# Antibody substitutions against Syntrophomonas wolfei NAD kinase

A loop phenylalanine, set between an arginine and a lysine, marked this site on NAD kinase (nadK) from Syntrophomonas wolfei subsp. wolfei. Nothing was measured: structures and outcomes alike were computed.

Target: MKIILVNNRFKENTEKKAQEIAGQLSALNVEVIIDNGLDEPYAGTVDFIMVLGGDGTMLRAARRYGQRAIPVLGVNMGTVGFLSNIEINELAEYLPLILREEYSLEARMMLEVAVFQQQSLLTRVFCLNELLLRSNSPRMLSFALEISGQKLEPYRGDGLIVSTTTGSTAYSLSAGGPIADPQLDAFIVTPVASHIINKRPLVVSPEREISLHLLEEREAIIGIDGQIKMDFGAENRVLIKRAPHPLLMVNLKAKPFFTSIDRSLQRQ

Starting antibody Fv: VH: EVQLVQSGAEVKKPGASVKVSCKASGYTFTNYWIHWVRQAPGQGLEWIGGINPSGGWTTYRRKFQGRVTMTADTSTSTVYMELSSLRSEDTAVYYCTRDYEGTYLVSPDYWGQGTLVTVSS VL: DVQVTQSPSSLSASVGDRVTITCRSSQSLANSYGNTFLSWYLHKPGKAPQLLIYGISNRFSGVPDRFSGSGSGTDFTLTISSLQPEDFATYYCLQGTHQPYTFGQGTKVEIK

Predicted complex (target, then binder):
Amino acid sequence: MKIILVNNRFKENTEKKAQEIAGQLSALNVEVIIDNGLDEPYAGTVDFIMVLGGDGTMLRAARRYGQRAIPVLGVNMGTVGFLSNIEINELAEYLPLILREEYSLEARMMLEVAVFQQQSLLTRVFCLNELLLRSNSPRMLSFALEISGQKLEPYRGDGLIVSTTTGSTAYSLSAGGPIADPQLDAFIVTPVASHIINKRPLVVSPEREISLHLLEEREAIIGIDGQIKMDFGAENRVLIKRAPHPLLMVNLKAKPFFTSIDRSLQRQ
Amino acid sequence: EVQLVQSGAEVKKPGASVKVSCKASGYTFTNYWIHWVRQAPGQGLEWIGGINPSGGWTTYRRKFQGRVTMTADTSTSTVYMELSSLRSEDTAVYYCTRDYEGTYLVSPDYWGQGTLVTVSS
Amino acid sequence: DVQVTQSPSSLSASVGDRVTITCRSSQSLANSYGNTFLSWYLHKPGKAPQLLIYGISNRFSGVPDRFSGSGSGTDFTLTISSLQPEDFATYYCLQGTHQPYTFGQGTKVEIK
């Protein structure tokens, strides 16, 4: 059995803990690849991904490995979030189940984001939570939203969020979007500080294609999962679709989403 | 072994442009951003911007916006930085460096040897 | 722009001395996910910068254990526990959390 162990070296003591866990797994004849975020994602075949950390570490693992259809387990190391399943002190208890593959999988929709300059593809990225379009100056943006070729009335404001249901509890929520059941597949389109009163959040079928572009020259950025930022100008367009593969989250311990909402949000 | 090898020193007149190359080897070129940092004589280090070689996506420090263009050639594993409308204060050593993450500078680990650009009338 | 200020701007020391350099930012360097992208570099004339420490306290591969980093929020420290002849150089901190990314002004460590 071969496992990728994803850690966040920028949080206290996580590297030391990752080495301890890697040693425990090696003693059980498990081959361990440590991914600390500093090197290329491991390209070889693996059976399982274990994420040591909070929601931010899971977001990085999802971007790196989410399209490979590998089971991903979130292991919390201190701060309770929405994406961890077990606590670090419970890992020894659940290891036998992991090794015997005695767990269920929950599929979480991801976004496929393609950014263009004129007609040329600049980059394609995948994300678990959201794409943010926002102003990078004191001036408002004027921008167009198209949903499957249907042009909406122009937007004017600070920006727009296109979120998955998993991302509904992240930036989208702060901008006035709804909390969505992460078991649903949908886009949630949430305006940021809109000057157009009738621009409400939209819940959109995952089968739609969403396109954004600026209607006038302005300094803007595209943000991905709050972790990647890219300049965005009048010559650019972004196309958003449901990603080909969902993130396959491992479920070892029941974590009722609805009864835990207040606790998880308070820790943000 | 990871290496970033830059083009040689350049002397330019004010108003001209310069294009500095950075050739990467020893790793998968398209998996790392390339960032550019300069140091003017007697000054500290200053970040200019970065490029994702896989699609040519760029981010630039605002003071260079409109004067700097970064491009990548995946067939030669080479990044180019072009700085136009040169001024005497653009005299500096220009470095390329790589970082895995997107728009954050997490751990720029390998650096090119530097390229001296001198702007004099 | 996030301002990053190093202290001292220069110091004189002997081989074997403990050296401490501080880096202070004008705002927190933790992002919304709790990650802090603060790194330390060694820079000698005519050479490229060399990464010593990333993410506050993680030593880069091959960096001797006499180099250590600490801190949080806005205040960060590089410590050289026993200065060696090859350690006489200029040191920079870099904040990589907020664009534009900014370096400290540098701390020159000179032989006494």
């Amino acid at each position: 059995m071969k496992i990728i162990l994803v850690n966040n070296r920028f949080k206290e003591n996580t590297e030391k803990k990752a080495q301890e866990i890697a040693g425990q797994l090696s003693a059980l004849n498990v081959e361990v690849i440590i991914d600390n975020g500093l090197d290329e994602p491991y390209a070889g075949t693996v059976d399982f991904i274990m994420v040591l950390g909070g929601d931010g570490t899971m977001l990085r693992a999802a971007r790196r490995y989410g399209q490979r259809a590998i089971p991903v387990l979130g292991v919390n190391m201190g701060t309770v979030g929405f994406l961890s399943n077990i606590e670090i002190n419970e890992l020894a208890e659940y290891l036998p189940l992991i090794l015997r593959e005695e767990y269920s999988l929950e599929a979480r929709m991801m976004l496929e984001v393609a950014v263009f300059q004129q007609q040329s593809l600049l980059t394609r990225v995948f994300c678990l939570n959201e794409l943010l379009l926002r102003s990078n100056s004191p001036r408002m943006l004027s921008f167009a939203l198209e949903i499957s070729g249907q042009k909406l009335e122009p937007y004017r404001g600070d920006g727009l969020i296109v979120s998955t249901t998993t991302g509904s509890t992240a930036y989208s929520l702060s901008a006035g979007g709804p909390i969505a059941d992460p078991q649903l597949d949908a886009f949630i389109v949430t305006p940021v500080a809109s000057h157009i009163i009738n621009k409400r959040p939209l819940v959109v079928s995952p089968e739609r294609e969403i396109s954004l572009h600026l209607l006038e020259e302005r300094e803007a950025i595209i943000g991905i999962d709050g972790q990647i930022k890219m300049d965005f100008g009048a010559e650019n367009r972004v196309l958003i679709k449901r990603a080909p593969h969902p993130l396959l989250m491992v479920n070892l311990k029941a974590k009722p989403f609805f009864t835990s909402i207040d606790r998880s949000l308070q820790r943000q | 072994e990871v290496q970033l090898v830059q083009s040689g020193a350049e002397v330019k007149k004010p108003g001209a442009s310069v294009k500095v190359s950075c050739k990467a080897s020893g790793y998968t070129f398209t998996n790392y951003w390339i960032h550019w940092v300069r140091q003017a004589p007697g000054q500290g280090l200053e970040w200019i911007g970065g490029i994702n070689p896989s699609g040519g996506w760029t981010t630039y420090r605002r003071k260079f916006q409109g004067r700097v263009t970064m491009t990548a050639d995946t067939s030669t594993s080479t990044v180019y930085m072009e700085l136009s409308s040169l001024r005497s204060e653009d005299t500096a050593v220009y470095y390329c460096t790589r970082d895995y993450e997107g728009t954050y500078l997490v751990s720029p680990d390998y650096w090119g040897q530097g390229t001296l650009v001198t702007v004099s009338s | 722009d996030v301002q990053v200020t190093q202290s001292p701007s220069s110091l004189s020391a002997s081989v074997g001395d403990r050296v401490t350099i501080t880096c202070r930012s004008s705002q927190s360097l933790a992002n919304s996910y709790g990650n802090t992208f603060l790194s330390w570099y060694l820079h000698k004339p005519g050479k490229a910068p060399q990464l010593l420490i990333y993410g506050i306290s993680n030593r880069f591969s091959g960096v001797p254990d006499r180099f250590s980093g600490s801190g949080s929020g806005t205040d960060f420290t590089l410590t050289i526990s026993s200065l060696q002849p090859e350690d006489f150089a200029t040191y920079y901190c870099l904040q990589g959390t907020h664009q534009p990314y900014t370096f400290g002004q540098g701390t020159k460590v000179e032989i006494k």

Numbering ran sequentially along each chain, with antibody residues marked heavy or light. The parent sequence was the best design at each step.

## Heavy p.Asn31Lys and p.Trp57Tyr

The starting design had no reliable pose, so these CDR-H1 and CDR-H2 residues had no assignable contacts. Predicted verdict: neutral for binding. The variant was equally poor and was set aside.

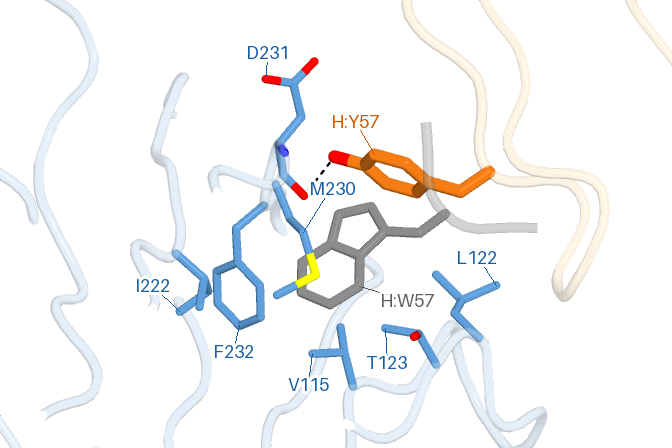
Heavy p.Trp57Tyr, old side chain gray and new orange, with target Leu122, Met230 and Asp231 in blue. Here and below, any dashes link polar atoms that lie close in one sampled model; the description keeps to bonds found in a majority of the models.

## Heavy p.Trp57Tyr; light p.Ser57Asp

The same heavy substitution was paired with an acid in CDR-L2, where contacts were also unknown. With both, engagement was expected to stay just as poor. No dependable pose emerged, and neither was kept.

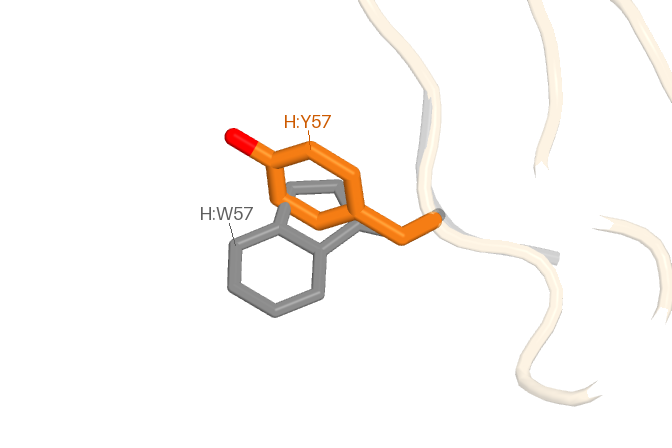
Heavy p.Trp57Tyr, with the old binder overlaid on the new pose and no target residue near enough to draw.

## Heavy p.Trp57Tyr; light p.Asn31Asp and p.Asn35Glu

Here the tyrosine came with acids replacing two CDR-L1 asparagines, neither with known partners. According to the model, binding increased, and this became the parent sequence. The pose remained uncertain, so attraction to the site's basic residues was only a possible explanation.

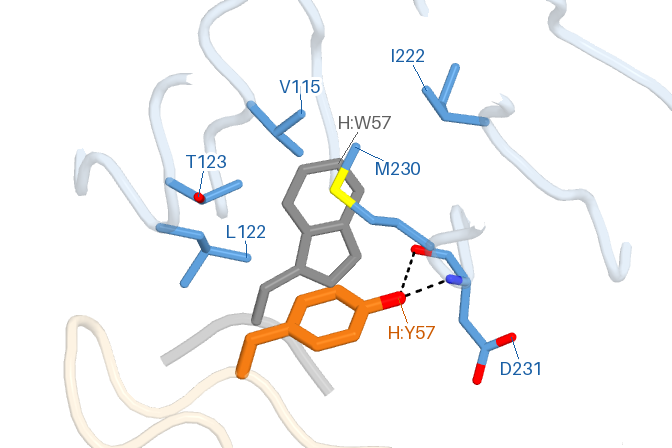
Heavy p.Trp57Tyr with target Leu122, Met230 and Asp231.

## Heavy p.Val106Phe

A CDR-H3 valine with undefined contacts became a larger aromatic residue. The variant was a keeper, predicted to bind far better. A defined pose emerged, but heavy Phe106 made no consistent target contact, leaving the gain unexplained.

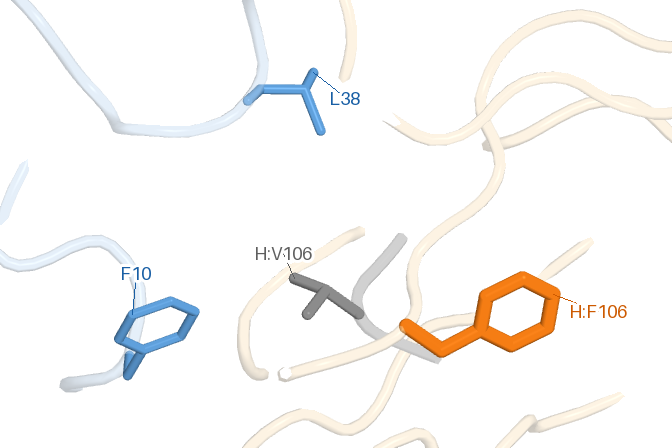
Heavy p.Val106Phe with target Phe10 and Leu38.

## Heavy p.Tyr100Phe and p.Phe106Val; light p.Glu35Asp

Heavy Tyr100 had rested against target Asp39, Glu40 and Pro41, and light Glu35 against target Phe10; heavy Phe106 had no partner. Predicted verdict: strongly destabilizing for binding, and rejected.

Heavy Phe100 kept that packing and light Asp35 paired with target Arg60, but heavy Tyr32 lost its hydrogen bond to target Glu40, and heavy Glu101 its salt bridge to target Arg64. Removing the hydroxyl may have shifted this region, though that change was not isolated.

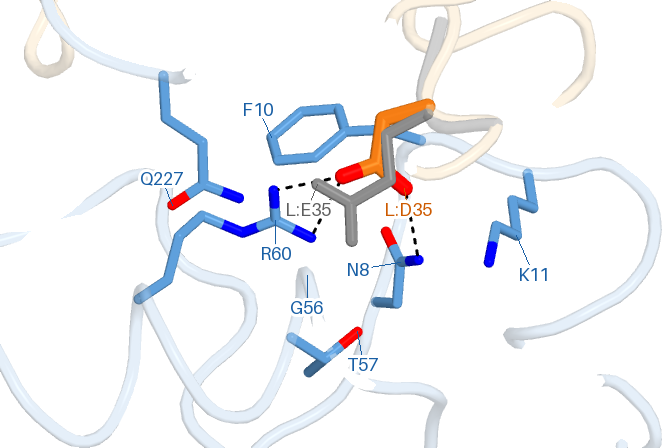
Light p.Glu35Asp with target Asn8, Phe10 and Arg60.

## Heavy p.Phe106Val; light p.Gly34Ser and p.Glu35Asp

Of these residues, only light Glu35 had steadily touched the target, at Phe10. With all three substitutions, engagement was expected to be preserved, and the parent sequence stayed.

Light Ser34 grazed the target, while light Asp35 bonded to target Asn8 and Lys11. Heavy Phe106 was dispensable here, casting more suspicion on the earlier loss of heavy Tyr100.

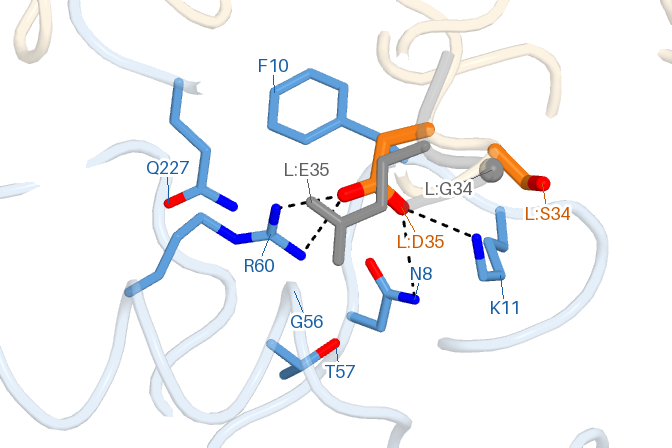
Light p.Glu35Asp and p.Gly34Ser with target Asn8, Phe10 and Lys11.

## Heavy p.Phe106Val; light p.Tyr33Trp and p.Glu35Asp

The recurring pair came with enlargement of light Tyr33, which had lain against target Asp55, Gly56, Leu59 and Gln227 and hydrogen-bonded to the Asp225 backbone. The model left binding essentially unaffected, and nothing was carried forward. Light Trp33 retained those contacts and added a backbone bond to target Lys11, suggesting that another aromatic hydrogen-bond donor fitted.

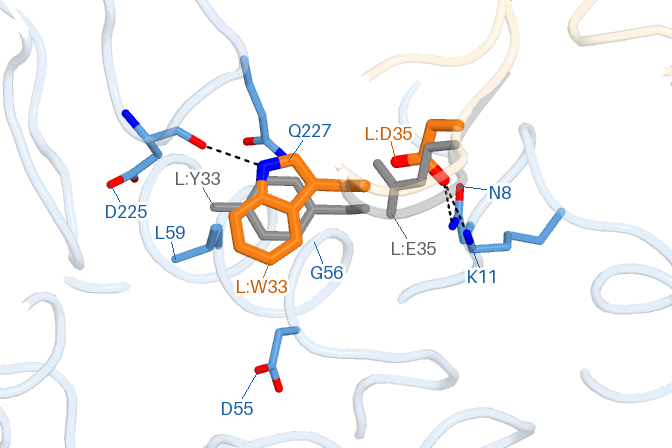
Light p.Tyr33Trp and p.Glu35Asp with target Lys11, Leu59, Asp225 and Gln227.

## Heavy p.Phe106Tyr; light p.Glu35Asp

The partnerless heavy ring gained a hydroxyl, and the light acid beside target Phe10 was shortened. The prediction was no gain, no loss, so the parent sequence stood. Heavy Tyr106 met target Arg9 and Phe10, and light Asp35 paired with target Lys11 and Arg60, without evident benefit.

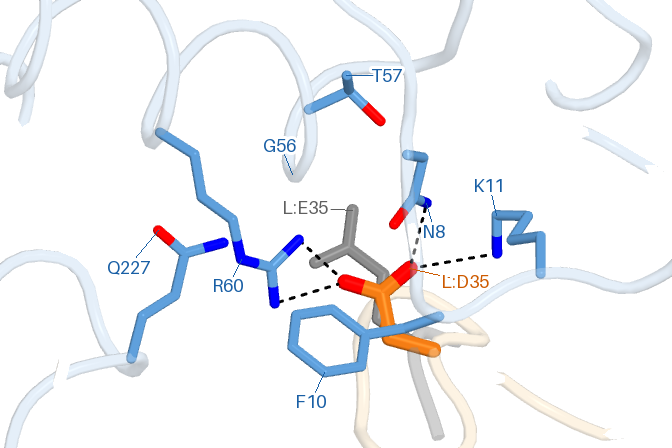
Light p.Glu35Asp with target Phe10, Lys11 and Arg60.

## Heavy p.Gly102Asp; light p.Glu35Asp

Heavy Gly102 had made no lasting contact, while light Glu35 had leaned on target Phe10. Predicted verdict: stabilizing for binding, and both were kept.

Heavy Asp102 touched target Ile228, light Asp35 bonded to target Asn8 and Lys11, and heavy Glu101 gained a salt bridge to target Arg60. Better charge pairing plausibly helped.

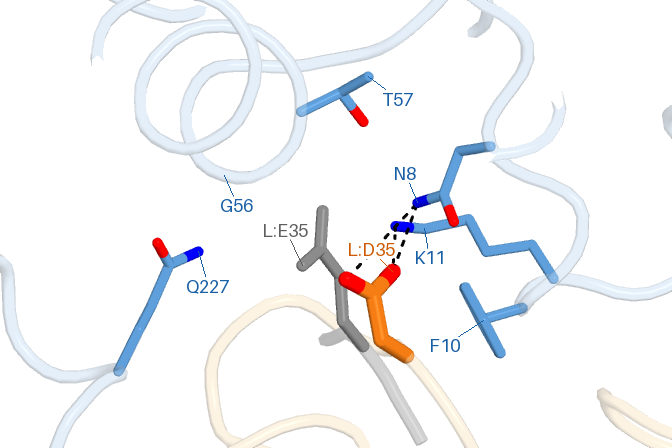
Light p.Glu35Asp with target Asn8, Phe10 and Lys11.

## Heavy p.Gly56Met, p.Tyr57Lys, p.Arg98His and p.Ser107Trp; light p.Asn58Trp

Heavy Tyr57 had contacted target Leu122, Met230 and Asp231, heavy Arg98 had paired with target Asp39, and light Asn58 had hydrogen-bonded to target Arg9. Heavy Gly56 and Ser107 had only brushed the surface.

With these substitutions, engagement was expected to be severely impaired, and they were discarded. No reliable pose survived; lost polar partners and added bulk could both have contributed.

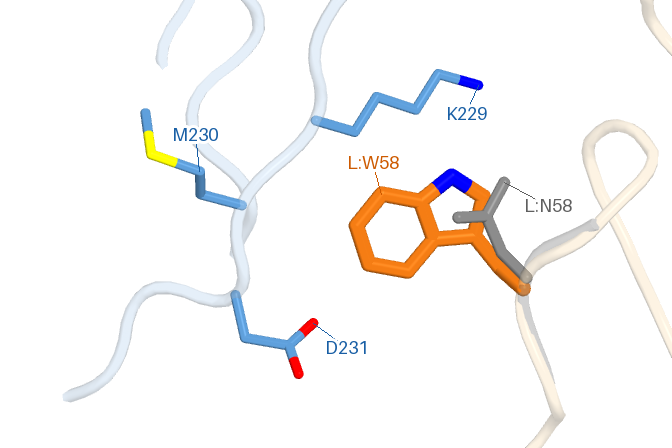
Light p.Asn58Trp, with the old binder overlaid on the new pose, beside target Lys229, Met230 and Asp231.

## Heavy p.Trp33Tyr, p.Asp99Glu and p.Asp102Gly; light p.Ser32Asp and p.His98Asp

Heavy Asp102 had touched target Ile228 and light Ser32 had skimmed target Gly226; the others lacked steady partners. According to the model, binding increased, and all five entered the parent sequence.

Light Asp98 formed a salt bridge with target Lys229, as did light Asp35 with target Arg60. These may have offset losses that included both salt bridges of heavy Glu101, but no single substitution could be credited.

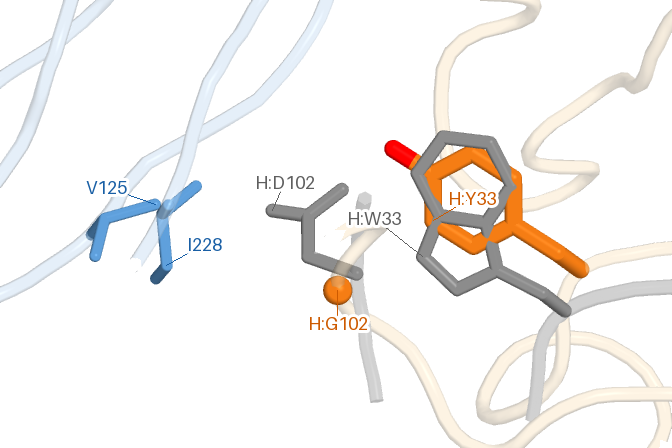
Heavy p.Asp102Gly and p.Trp33Tyr with target Val125 and Ile228.

## Heavy p.Phe106Tyr; light p.Ser57Thr

Heavy Phe106 still had no partner, and light Ser57 had grazed target Glu12 and Asn13. The variant was dropped, predicted to bind slightly worse.

Heavy Tyr106 reached target Arg9 and Phe10, and light Thr57 bonded to the target Asn13 backbone. However, heavy Thr59, Arg62 and Leu105 lost contacts with target Asp231, Glu219 and Phe10, respectively, perhaps outweighing the gains.

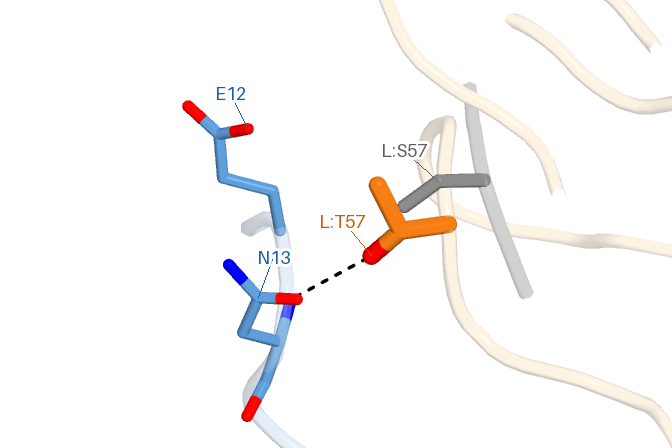
Light p.Ser57Thr with target Glu12 and Asn13.

## Heavy p.Leu105Phe and p.Phe106Tyr; light p.Ser57Thr

The same pair was joined by replacement of heavy Leu105, which had rested on target Phe10. Predicted verdict: stabilizing for binding, and all three were kept.

Heavy Phe105 contacted both target Phe10 and Arg60, and heavy Glu101 regained its bridges to target Arg60 and Arg64. Heavy Tyr106 and light Thr57 made no steady contact. Only heavy Phe105 distinguished this variant from the previous one; its broad ring probably suited an aromatic and a cationic neighbor better than leucine had.

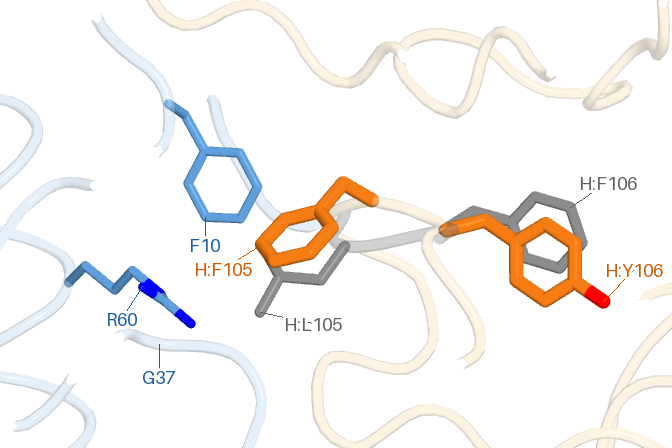
Heavy p.Leu105Phe and p.Phe106Tyr with target Phe10, Gly37 and Arg60.

## Heavy p.Glu99Asp; light p.Phe37Tyr and p.Thr57Ser

Only light Phe37 had held a steady contact, with target Phe10. With these substitutions, engagement was expected to be impaired, so the parent sequence stayed.

Heavy Asp99 paired with target Arg9, and light Tyr37 and Ser57 hydrogen-bonded to target Arg60 and Asn13, respectively. Yet heavy Glu101 lost target Arg64, and heavy Thr103 lost its backbone pairing with target Lys229, possibly a greater cost.

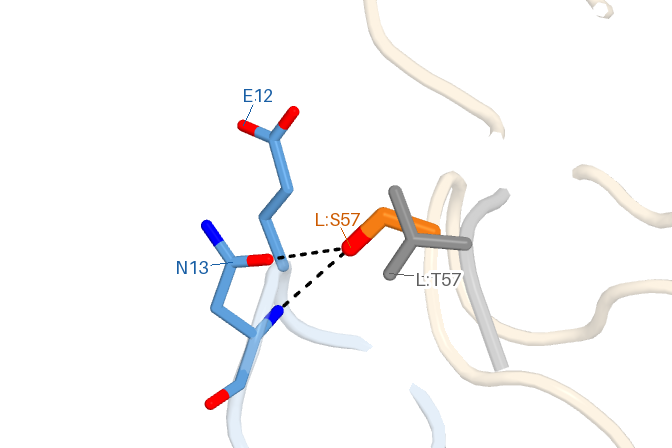
Light p.Thr57Ser with target Glu12 and Asn13.

## Light p.Tyr33Asp

Light Tyr33 had nestled against target Gly56, Leu59 and Gln227, with hydrogen bonds to target Lys11 and Asp225. The variant was dropped, predicted to bind far worse. The pose became unreliable, probably because a short acid could neither fill the ring's space nor donate its hydrogen bond.

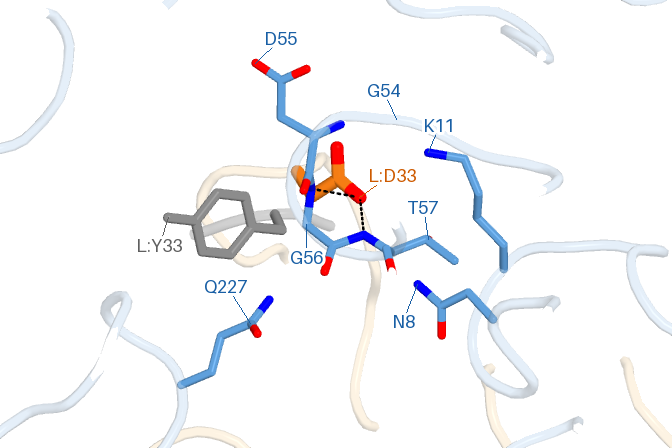
Light p.Tyr33Asp with target Lys11, Asp55, Gly56 and Gln227.

## The resulting design

The best design was the variant that introduced heavy Phe105, predicted to bind far better than the start. It carried heavy p.Trp33Tyr, p.Trp57Tyr, p.Asp99Glu, p.Leu105Phe and p.Val106Tyr, with light p.Asn31Asp, p.Ser32Asp, p.Asn35Asp, p.Ser57Thr and p.His98Asp.

Final sequence: VH: EVQLVQSGAEVKKPGASVKVSCKASGYTFTNYYIHWVRQAPGQGLEWIGGINPSGGYTTYRRKFQGRVTMTADTSTSTVYMELSSLRSEDTAVYYCTREYEGTYFYSPDYWGQGTLVTVSS VL: DVQVTQSPSSLSASVGDRVTITCRSSQSLADDYGDTFLSWYLHKPGKAPQLLIYGITNRFSGVPDRFSGSGSGTDFTLTISSLQPEDFATYYCLQGTDQPYTFGQGTKVEIK

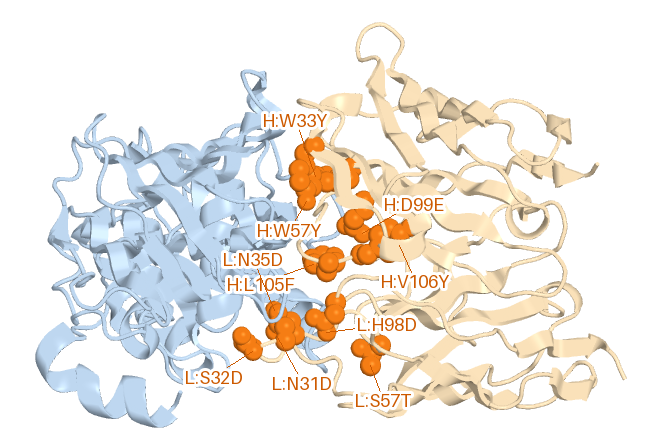
The final complex, target pale blue and binder pale orange, with side chains that differ from the start as orange spheres.

The predictions favored aromatic packing surrounded by matched charges. Light position 33 needed a large ring able to donate a hydrogen bond, while heavy Phe105 and light Phe37 and Tyr54 gathered around target Phe10. Heavy Tyr57 covered target Leu122 and Met230, and heavy Tyr100 lay along target Asp39 to Pro41. Acids at light 35, light 98 and heavy 101 suited the target's lysines and arginines, while heavy Arg98 met target Asp39.

The predictions argued against a small acid at light 33 and, less certainly, against removing the heavy Tyr100 hydroxyl or replacing several polar contacts at once. They also disfavored adding hydrogen bonds at the expense of established heavy-chain contacts.